Mutations in an antibody Fv designed against holo-[acyl-carrier-protein] synthase

The target is holo-[acyl-carrier-protein] synthase from Actinomycetes.

Target sequence: MTVVGIGVDLVHVPSFADQLEQPGTTFATAFLPGERSDVRSRPSDSARHFAVRWAAKEAVVKAWSASLHGEPPVMDEQVHHLIEVVADAWGRPRIRLHGEVAKHLDGHALEVSLSHDGDYAIAYVVLSR

Starting design, with VH and VL each numbered sequentially: VH: QVQLQQSDAELVKPGASVKISCKASGYNFLVYDMHWAKQKPEQGLEWIGYIDPLDGDTKYNEKFKGKATLTADKSSSTAYMQLNSLTSEDSAVYFCKRYTLKHWGQGTTLTVSS VL: DIQMTQSPASLSVSVGETVTITCRASENVKNELAWYQQKQGKSPQLLVYAASTLADGVPSRFSGSGSGTQYSLKINSLQSEDFGSYYCQHMYGYPYTFGGGTRLEIK

Predicted structure:
């Protein structure tokens, strides 16, 4: 398999939490039932857990965009709800794709790493084919 | 300025049902689960359950299954708890509570009396 | 279900004293433990979450500690506004059970 794109996203957790909580925003709809369940398992730090999953979704979009360098975008609608962060029993993250994103990236592999420190969460994604 | 405004106190007869409301303002209602708790006078608190207002997913304490039903209305940013087949044991103050631990409704006193 | 055993059930103390309230969980709750203060006729107010993190606006005379199955809330230099009831609650798995409460009264 050959690396065709990488993406990184850094999220300032307090700023993200403020945006997530504003009345009328649609950020909540980006998170799938499994992701909401995983955040629920760590109730005292939900803002960071949402933020790092947002960073992962953004990093996937960036890795995919990088793989298309010199070519037009394939999709121009919001895709965050089609990119799911799944954790195993030990909390190790993976990316699960849905819908049109899954179709466009068929035959690709995604690897993700998540970290946080202080007020920041970071996601790093490698897209391979 | 997060506020959880609960409906007024209720005086009801045994066997009736009641629906307690919890209207949320000052935040995005869909982000956080809404939890409910029961407190009898001079007694401890009991966790009843939660509802995820985004998709309607619920979880109940086994003690309250069949007694309580949790629903949410996205358009009015309001969570509801219905209590069925009321008895004197259901007389209590009921609280709604936002998931992030710190925001509670003011409480709704339910009195079940013949 | 994880049971929370809170002690003492009541305590009579004077302003300026130091108070410790304990909660013992029947299983490890992995520091998913909150403390609340409740004044008569009011809703509970969060004091501490994640076992030891002080909620915003809570005076520094309050502190939480513990891990595993044993947790404590400490109130240094008790003030007149600190009298009321105190509850712990775990949030490690369902149901989210509360301790039985501690009534803190003026001596």
């Amino acid at each position: 398999m050959t690396v065709v794109g990488i993406g990184v996203d850094l999220v300032h957790v307090p700023s993200f939490a403020d945006q997530l909580e504003q009345p009328g925003t649609t950020f909540a709809t980006a998170f799938l039932p499994g992701e909401r369940s995983d955040v629920r398992s760590r109730p005292s730090d939900s803002a960071r857990h949402f933020a790092v999953r947002w960073a992962a979704k953004e990093a996937v979009v960036k890795a995919w965009s990088a793989s298309l360098h010199g070519e037009p975008p394939v999709m121009d609608e919001q895709v965050h709800h089609l990119i799911e962060v799944v954790a195993d029993a030990w909390g190790r993250p993976r990316i699960r794709l849905h819908g049109e994103v899954a179709k466009h990236l068929d035959g690709h592999a995604l690897e993700v790493s998540l970290s946080h420190d202080g007020d920041y969460a970071i996601a790093y994604v490698v897209l391979s084919r | 300025q997060v506020q959880l405004q609960q409906s007024d106190a209720e005086l009801v007869k045994p066997g009736a049902s009641v629906k307690i409301s919890c209207k949320a303002s000052g935040y995005n209602f869909l982000v956080y689960d809404m939890h409910w708790a029961k407190q009898k006078p001079e007694q401890g608190l009991e966790w009843i359950g939660y509802i995820d207002p985004l998709d309607g997913d619920t979880k109940y304490n086994e003690k309250f299954k069949g007694k309580a039903t949790l629903t949410a209305d996205k358009s009015s940013s309001t969570a509801y708890m219905q209590l069925n087949s009321l008895t004197s044991e259901d007389s209590a103050v009921y609280f709604c509570k936002r998931y992030t631990l710190k925001h509670w409704g003011q409480g709704t006193t339910l009195t079940v009396s013949s | 279900d994880i049971q929370m055993t809170q002690s003492p059930a009541s305590l009579s103390v004077s302003v300026g004293e130091t108070v410790t309230i304990t909660c013992r969980a029947s299983e490890n709750v992995k520091n998913e433990l909150a403390w609340y203060q409740q004044k008569q006729g009011k809703s509970p107010q969060l004091l501490v979450y994640a076992a030891s993190t002080l909620a915003d606006g809570v005076p520094s005379r309050f502190s939480g500690s513990g891990s595993g199955t044993q947790y404590s809330l400490k109130i240094n230099s008790l003030q007149s506004e600190d009298f009321g009831s105190y509850y712990c609650q775990h949030m490690y798995g369902y149901p989210y059970t509360f301790g039985g409460g501690t009534r803190l009264e003026i001596k």

All structures and outcomes described here are computed predictions, not experimental measurements.

1. The first variant combines VH Y50P and VL E32P. In the starting design, which serves as the initial working design, VH Tyr50 packs against target Arg40, while VL Glu32 lies against target Pro43 and hydrogen-bonds to Ser44. The pair is a large predicted loss for binding. No reliable bound structure emerges. Proline replaces neither the aromatic ring nor the carboxylate and may distort the backbone, but the two mutations cannot be judged separately.

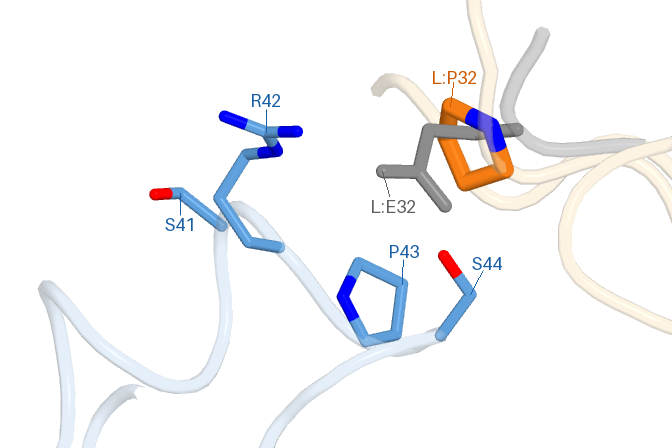
VL E32P, with the variant laid onto the earlier design's pose, beside target Ser41, Arg42, Pro43 and Ser44; in the close-ups the old side chain is gray, the new one orange and the target blue. Dashes in these pictures mark polar contacts in a single prediction; the text goes by what most predictions agree on, which may be fewer bonds.

2. VH D52Q is paired with VL E32L. VH Asp52 forms salt bridges with target Arg36 and Arg40, and VL Glu32 contacts target Pro43 and Ser44. The computed verdict is strongly detrimental, and the model cannot place the binder with confidence. Glutamine has no charge to offer the arginines, and leucine has no polar group for the serine. Either deficit could be responsible.

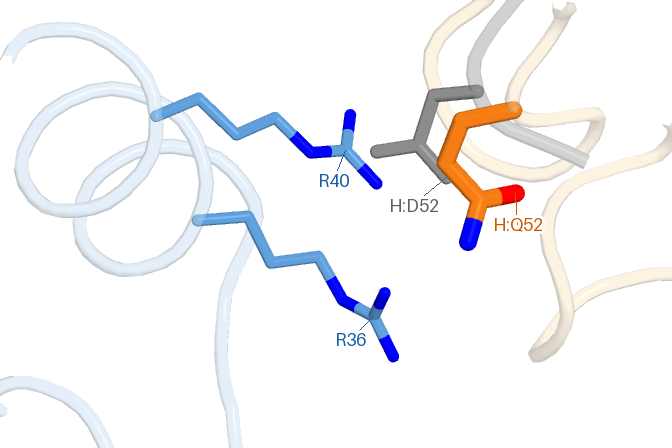
VH D52Q with target Arg36 and Arg40.

3. VH D57W replaces an aspartate in CDR-H2 that only grazes target Arg40. Predicted binding strength is far lower than for the working design. The binding mode becomes uncertain, so the cause can only be inferred. Charge attraction acts beyond direct contact, and the aspartate may help hold the arginine even from the margin; tryptophan may also be too bulky here.

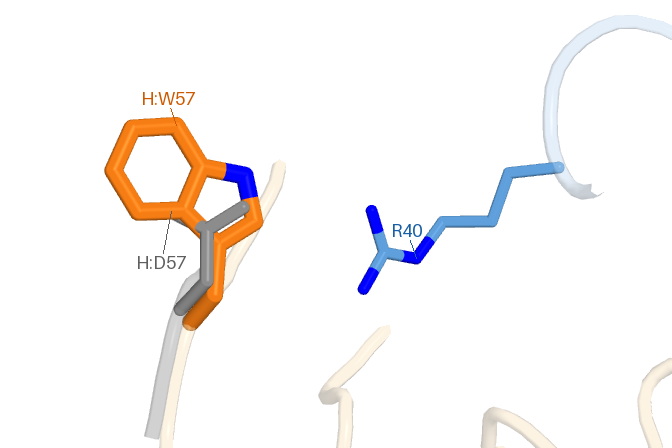
VH D57W with target Arg40.

4. VL Y96T shortens a CDR-L3 tyrosine that makes marginal contact with target Arg40 and Pro43. The mutation appears detrimental to predicted binding, and it yields no dependable pose. So light a contact does not readily explain the result. The ring may support neighbouring binder residues in a way that the small threonine cannot.

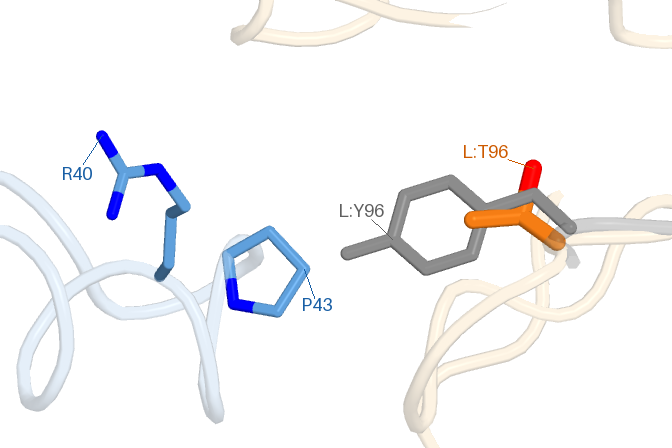
VL Y96T with target Arg40 and Pro43.

5. VH Y99F removes a hydroxyl from CDR-H3, where Tyr99 hydrogen-bonds to the backbone of target Arg40 and packs against Arg40 and Pro43. With this mutation, the binder is predicted to rank above the working design. VH Phe99 keeps the contact with target Pro43, and the backbone of VL Ala50 gains a hydrogen bond to target Ser44. A hydroxyl must shed water to enter an interface, and this one's bond may not repay that cost. The variant becomes the working design.

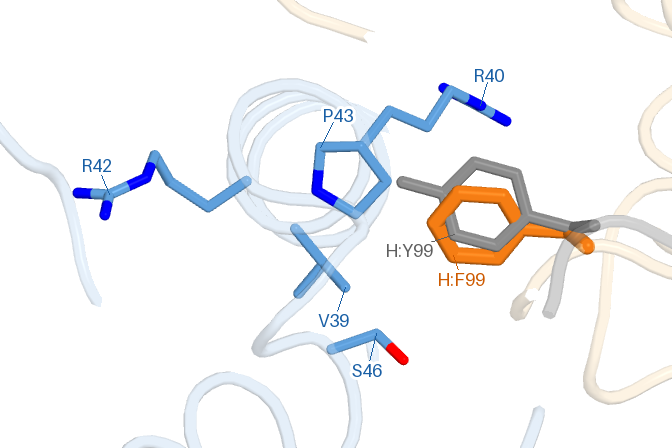
VH Y99F with target Val39, Arg40, Arg42, Pro43 and Ser46.

6. VH Y50D puts an acid in place of a tyrosine that now both packs against target Arg40 and hydrogen-bonds to it. The mutation is a large loss for modelled binding, with no convincing pose. Although aspartate complements arginine in charge, it is short and would add to an already acidic cluster that includes VH Asp33 and Asp52. The position probably needs the reach and flat face of the ring, which the proline of variant 1 also lacks.

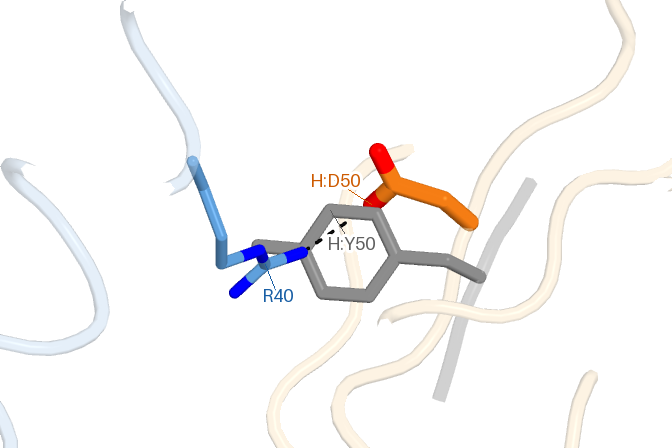
VH Y50D with target Arg40.

7. VL Y96L alters a tyrosine that, in the current working design, hydrogen-bonds to the backbone of target Arg40. The prediction for this variant is unfavorable. VL Leu96 makes no consistent contact with the target. VL Glu32 also loses its packing on target Pro43, and VL Ala50 its bond to target Ser44. Since both threonine and leucine fall short, tyrosine's length and ring seem to help position this part of VL.

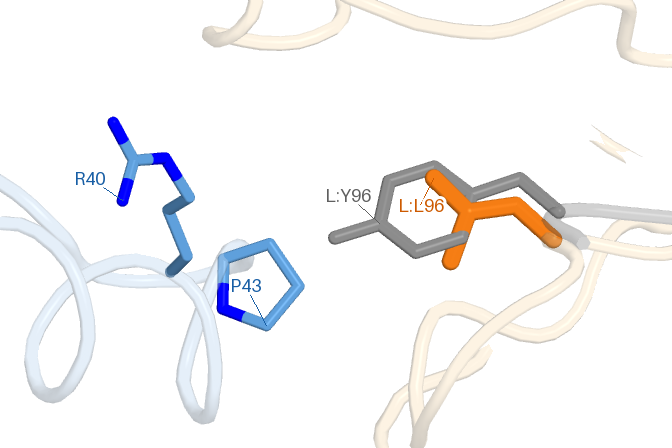
VL Y96L with target Arg40 and Pro43.

8. VH T58I and VH L101Y are introduced together. VH Thr58 has no regular contact with the target, and VH Leu101 just brushes target Ser44. Binding is predicted to be much stronger than for the working design. VH Ile58 likewise makes no regular contact, whereas VH Tyr101 packs against target Ser44 and VH Thr100 now meets target Pro43. The bond from VL Ala50 to target Ser44 is absent. Fuller coverage of this target loop by CDR-H3 is a plausible explanation, but neither mutation is tested alone. Both are carried forward.

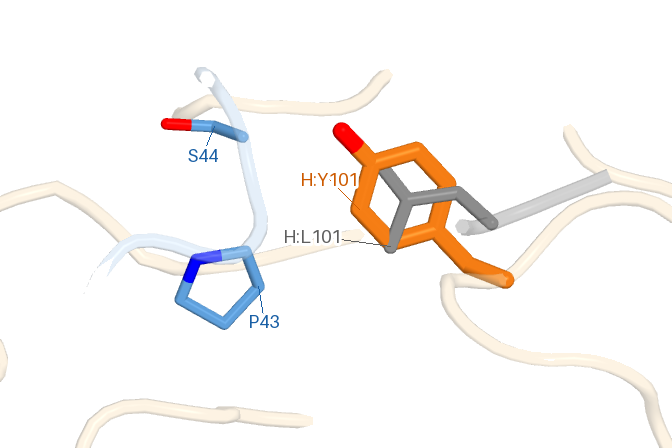
VH L101Y with target Pro43 and Ser44.

9. VH Y32F removes the hydroxyl of a CDR-H1 tyrosine that packs against target Glu21 and hydrogen-bonds to it. In the model, the mutation appears severely detrimental to binding. VH Phe32 retains the packing but cannot form the bond, which probably leaves the carboxylate partly buried and short of a donor. The same substitution is favorable at VH 99, suggesting that a hydroxyl's worth depends on its partner: a charged acceptor here, an uncharged backbone group there.

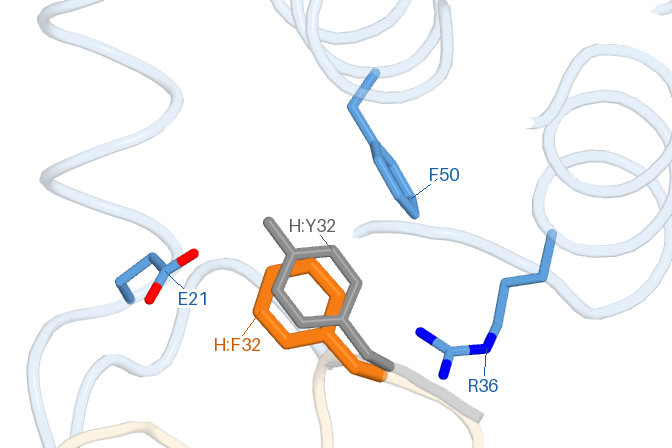
VH Y32F with target Glu21, Arg36 and Phe50.

10. VH T100P changes a CDR-H3 threonine that rests against target Pro43. With proline, the binder is expected to outrank the working design. VH Pro100 preserves that contact, and VH Asp33 adds packing against target Arg40. The nonpolar ring suits a proline partner, and its restricted backbone may hold the loop near its bound shape. The mutation joins the working design.

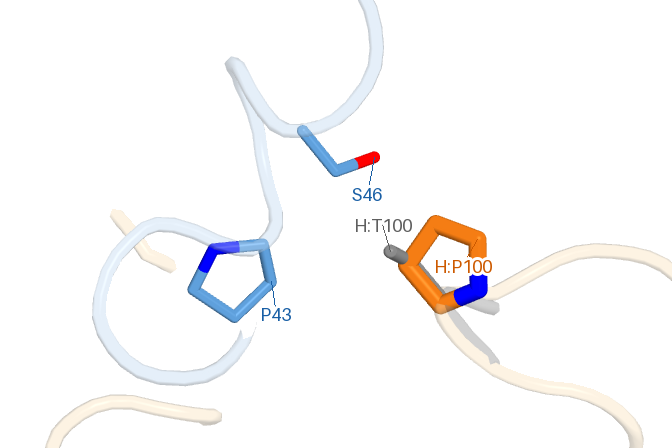
VH T100P with target Pro43 and Ser46.

11. VH L30M exchanges one hydrophobic side chain for another at a residue whose backbone hydrogen-bonds to target Arg36. The mutation is predicted to be roughly binding-neutral. VH Met30 makes the same bond, and because that bond belongs to the main chain, a conservative substitution probably matters little. The working design keeps leucine.

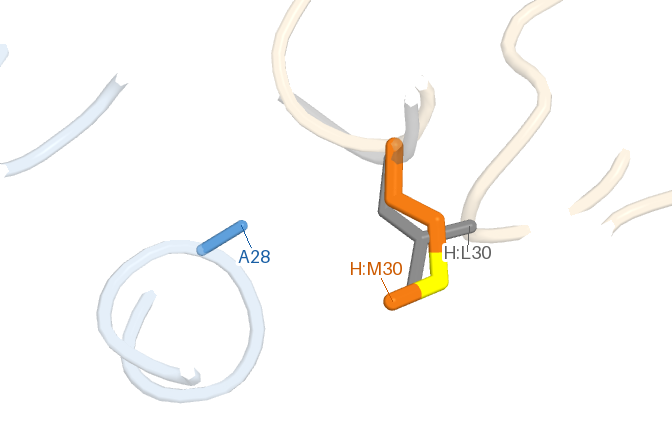
VH L30M with target Ala28.

12. VH F99I replaces a ring that by now packs against target Arg40, Pro43 and Ser46. The computed effect on binding is detrimental. VH Ile99 scarcely reaches target Pro43; elsewhere, VH Asp55 loses its packing on target Pro33, and VL Glu32 its packing on target Ser44. Hydrophobicity alone seems insufficient, as the shorter, branched side chain cannot span the surface that phenylalanine covers.

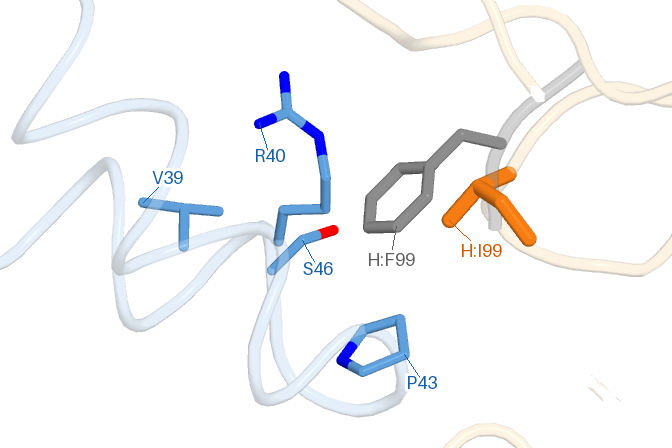
VH F99I with target Val39, Arg40, Pro43 and Ser46.

13. VH Y27R is combined with VL M91L. VH Tyr27 lightly touches target Glu21 and Pro23, and VL Met91 packs against target Pro43. Modelled binding strength is lower than for the working design. VH Arg27 forms salt bridges with target Asp18 and Glu21, and VL Leu91 keeps the contact with target Pro43. VH Tyr101 newly engages target Glu21, and VH Leu54 meets target Ala28. However, VH Arg98 loses its salt bridge to target Glu21, and VH Phe99 its packing on target Arg40 and Ser46. The new arginine may displace an existing partner and shift CDR-H3, although the VL mutation could also contribute. The working design is unchanged.

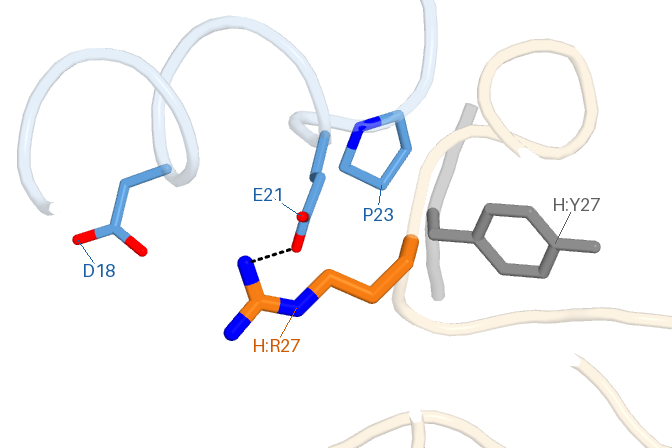
VH Y27R with target Asp18, Glu21 and Pro23.

14. VH D55T accompanies the reversion VH F99Y. VH Asp55 packs against target Pro33, and VH Phe99 against target Arg40, Pro43 and Ser46. The pair appears detrimental to predicted binding. VH Thr55 still contacts target Pro33. VH Tyr99 hydrogen-bonds to the backbone of target Val39 and Arg40 but no longer packs on Ser46. Target Arg40 also loses its packing with VH Asp33 and its salt bridge with VH Asp57. The result agrees with the preference for phenylalanine in variant 5, but removing an acid from CDR-H2 may matter too. Neither mutation is kept.

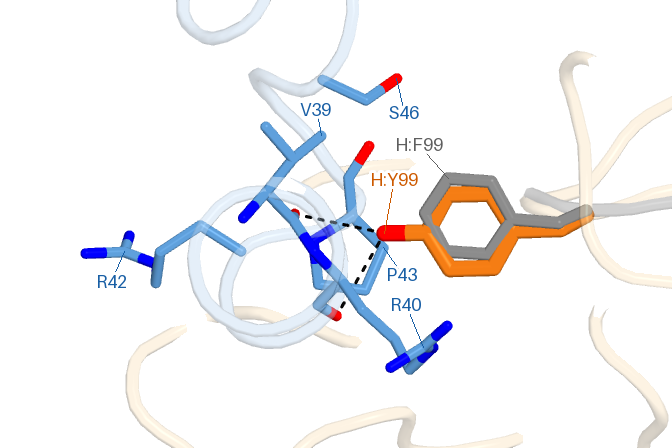
VH F99Y with target Val39, Arg40, Arg42, Pro43 and Ser46.

15. VH N28L replaces an asparagine that packs against target Glu21, forms a backbone-to-backbone hydrogen bond with it, and bonds to both the backbone and side chain of target Thr25. With leucine, the binder is predicted to rank far below the working design. VH Leu28 packs against target Leu20, Gln22, Pro23 and Ala28 but makes none of those hydrogen bonds. VH Tyr27 and Val31 gain packing on target Glu21 and Ala28, respectively, while VH Tyr32 and Asp33 lose theirs on target Glu21 and Arg40. The added nonpolar contact apparently cannot replace the directional bonds that align CDR-H1 with this target loop.

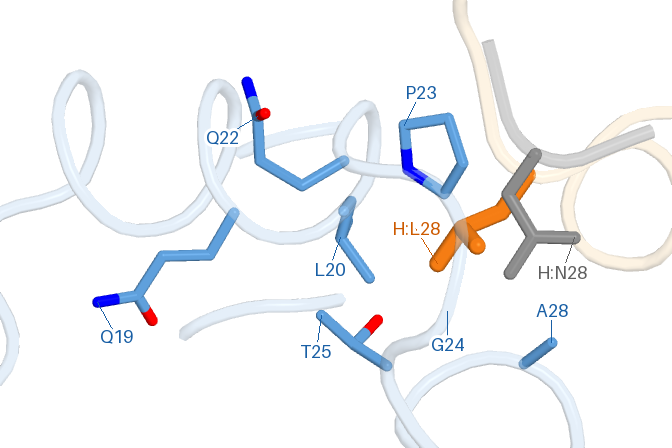
VH N28L with target Leu20, Gln22, Pro23, Thr25 and Ala28.

The best design is variant 10, which carries VH T58I, Y99F, T100P and L101Y with the original VL. Its interface is modelled with confidence, and its predicted binding is far better than that of the starting design.

Final design: VH: QVQLQQSDAELVKPGASVKISCKASGYNFLVYDMHWAKQKPEQGLEWIGYIDPLDGDIKYNEKFKGKATLTADKSSSTAYMQLNSLTSEDSAVYFCKRFPYKHWGQGTTLTVSS VL: DIQMTQSPASLSVSVGETVTITCRASENVKNELAWYQQKQGKSPQLLVYAASTLADGVPSRFSGSGSGTQYSLKINSLQSEDFGSYYCQHMYGYPYTFGGGTRLEIK

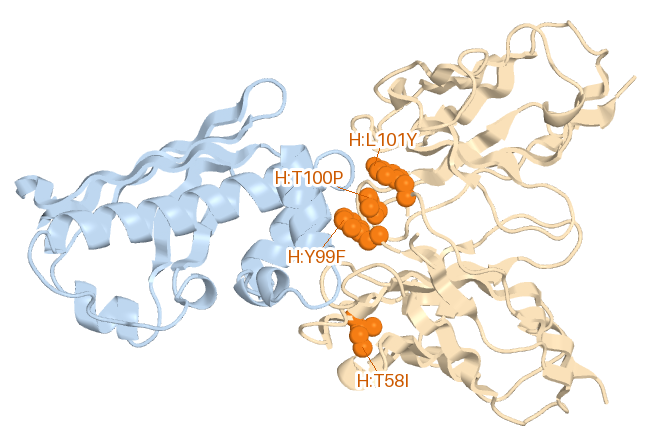
The final complex, with the target pale blue, the binder pale orange and the side chains that differ from the start shown as orange spheres.

The predictions favor a binder that matches three patches of the target. At target Arg36 and Arg40, they favor acids at VH 33, 52 and 57 alongside tyrosines at VH 50 and VL 96. Backbone bonds from VH 30 and 31 also hold target Arg36, and VH 30 accepts either leucine or methionine. At target Glu21 and Thr25, they favor specific polar partners: the amide of VH Asn28, the hydroxyl of VH Tyr32 and the charge of VH Arg98. Around target Pro43 and Ser44, they favor the rings of VH Phe99, Pro100 and Tyr101, with VL Met91 packing alongside and VL Glu32 supplying hydrogen bonds. The individual contributions of VH Ile58 and Tyr101 remain unresolved.

The predictions argue against replacing these aromatic rings with shorter side chains, restoring the hydroxyl at VH 99, placing bulk at VH 57, or removing the hydrogen-bonding groups at VH 28 and 32. They also counsel caution with new salt bridges that come at the expense of existing contacts.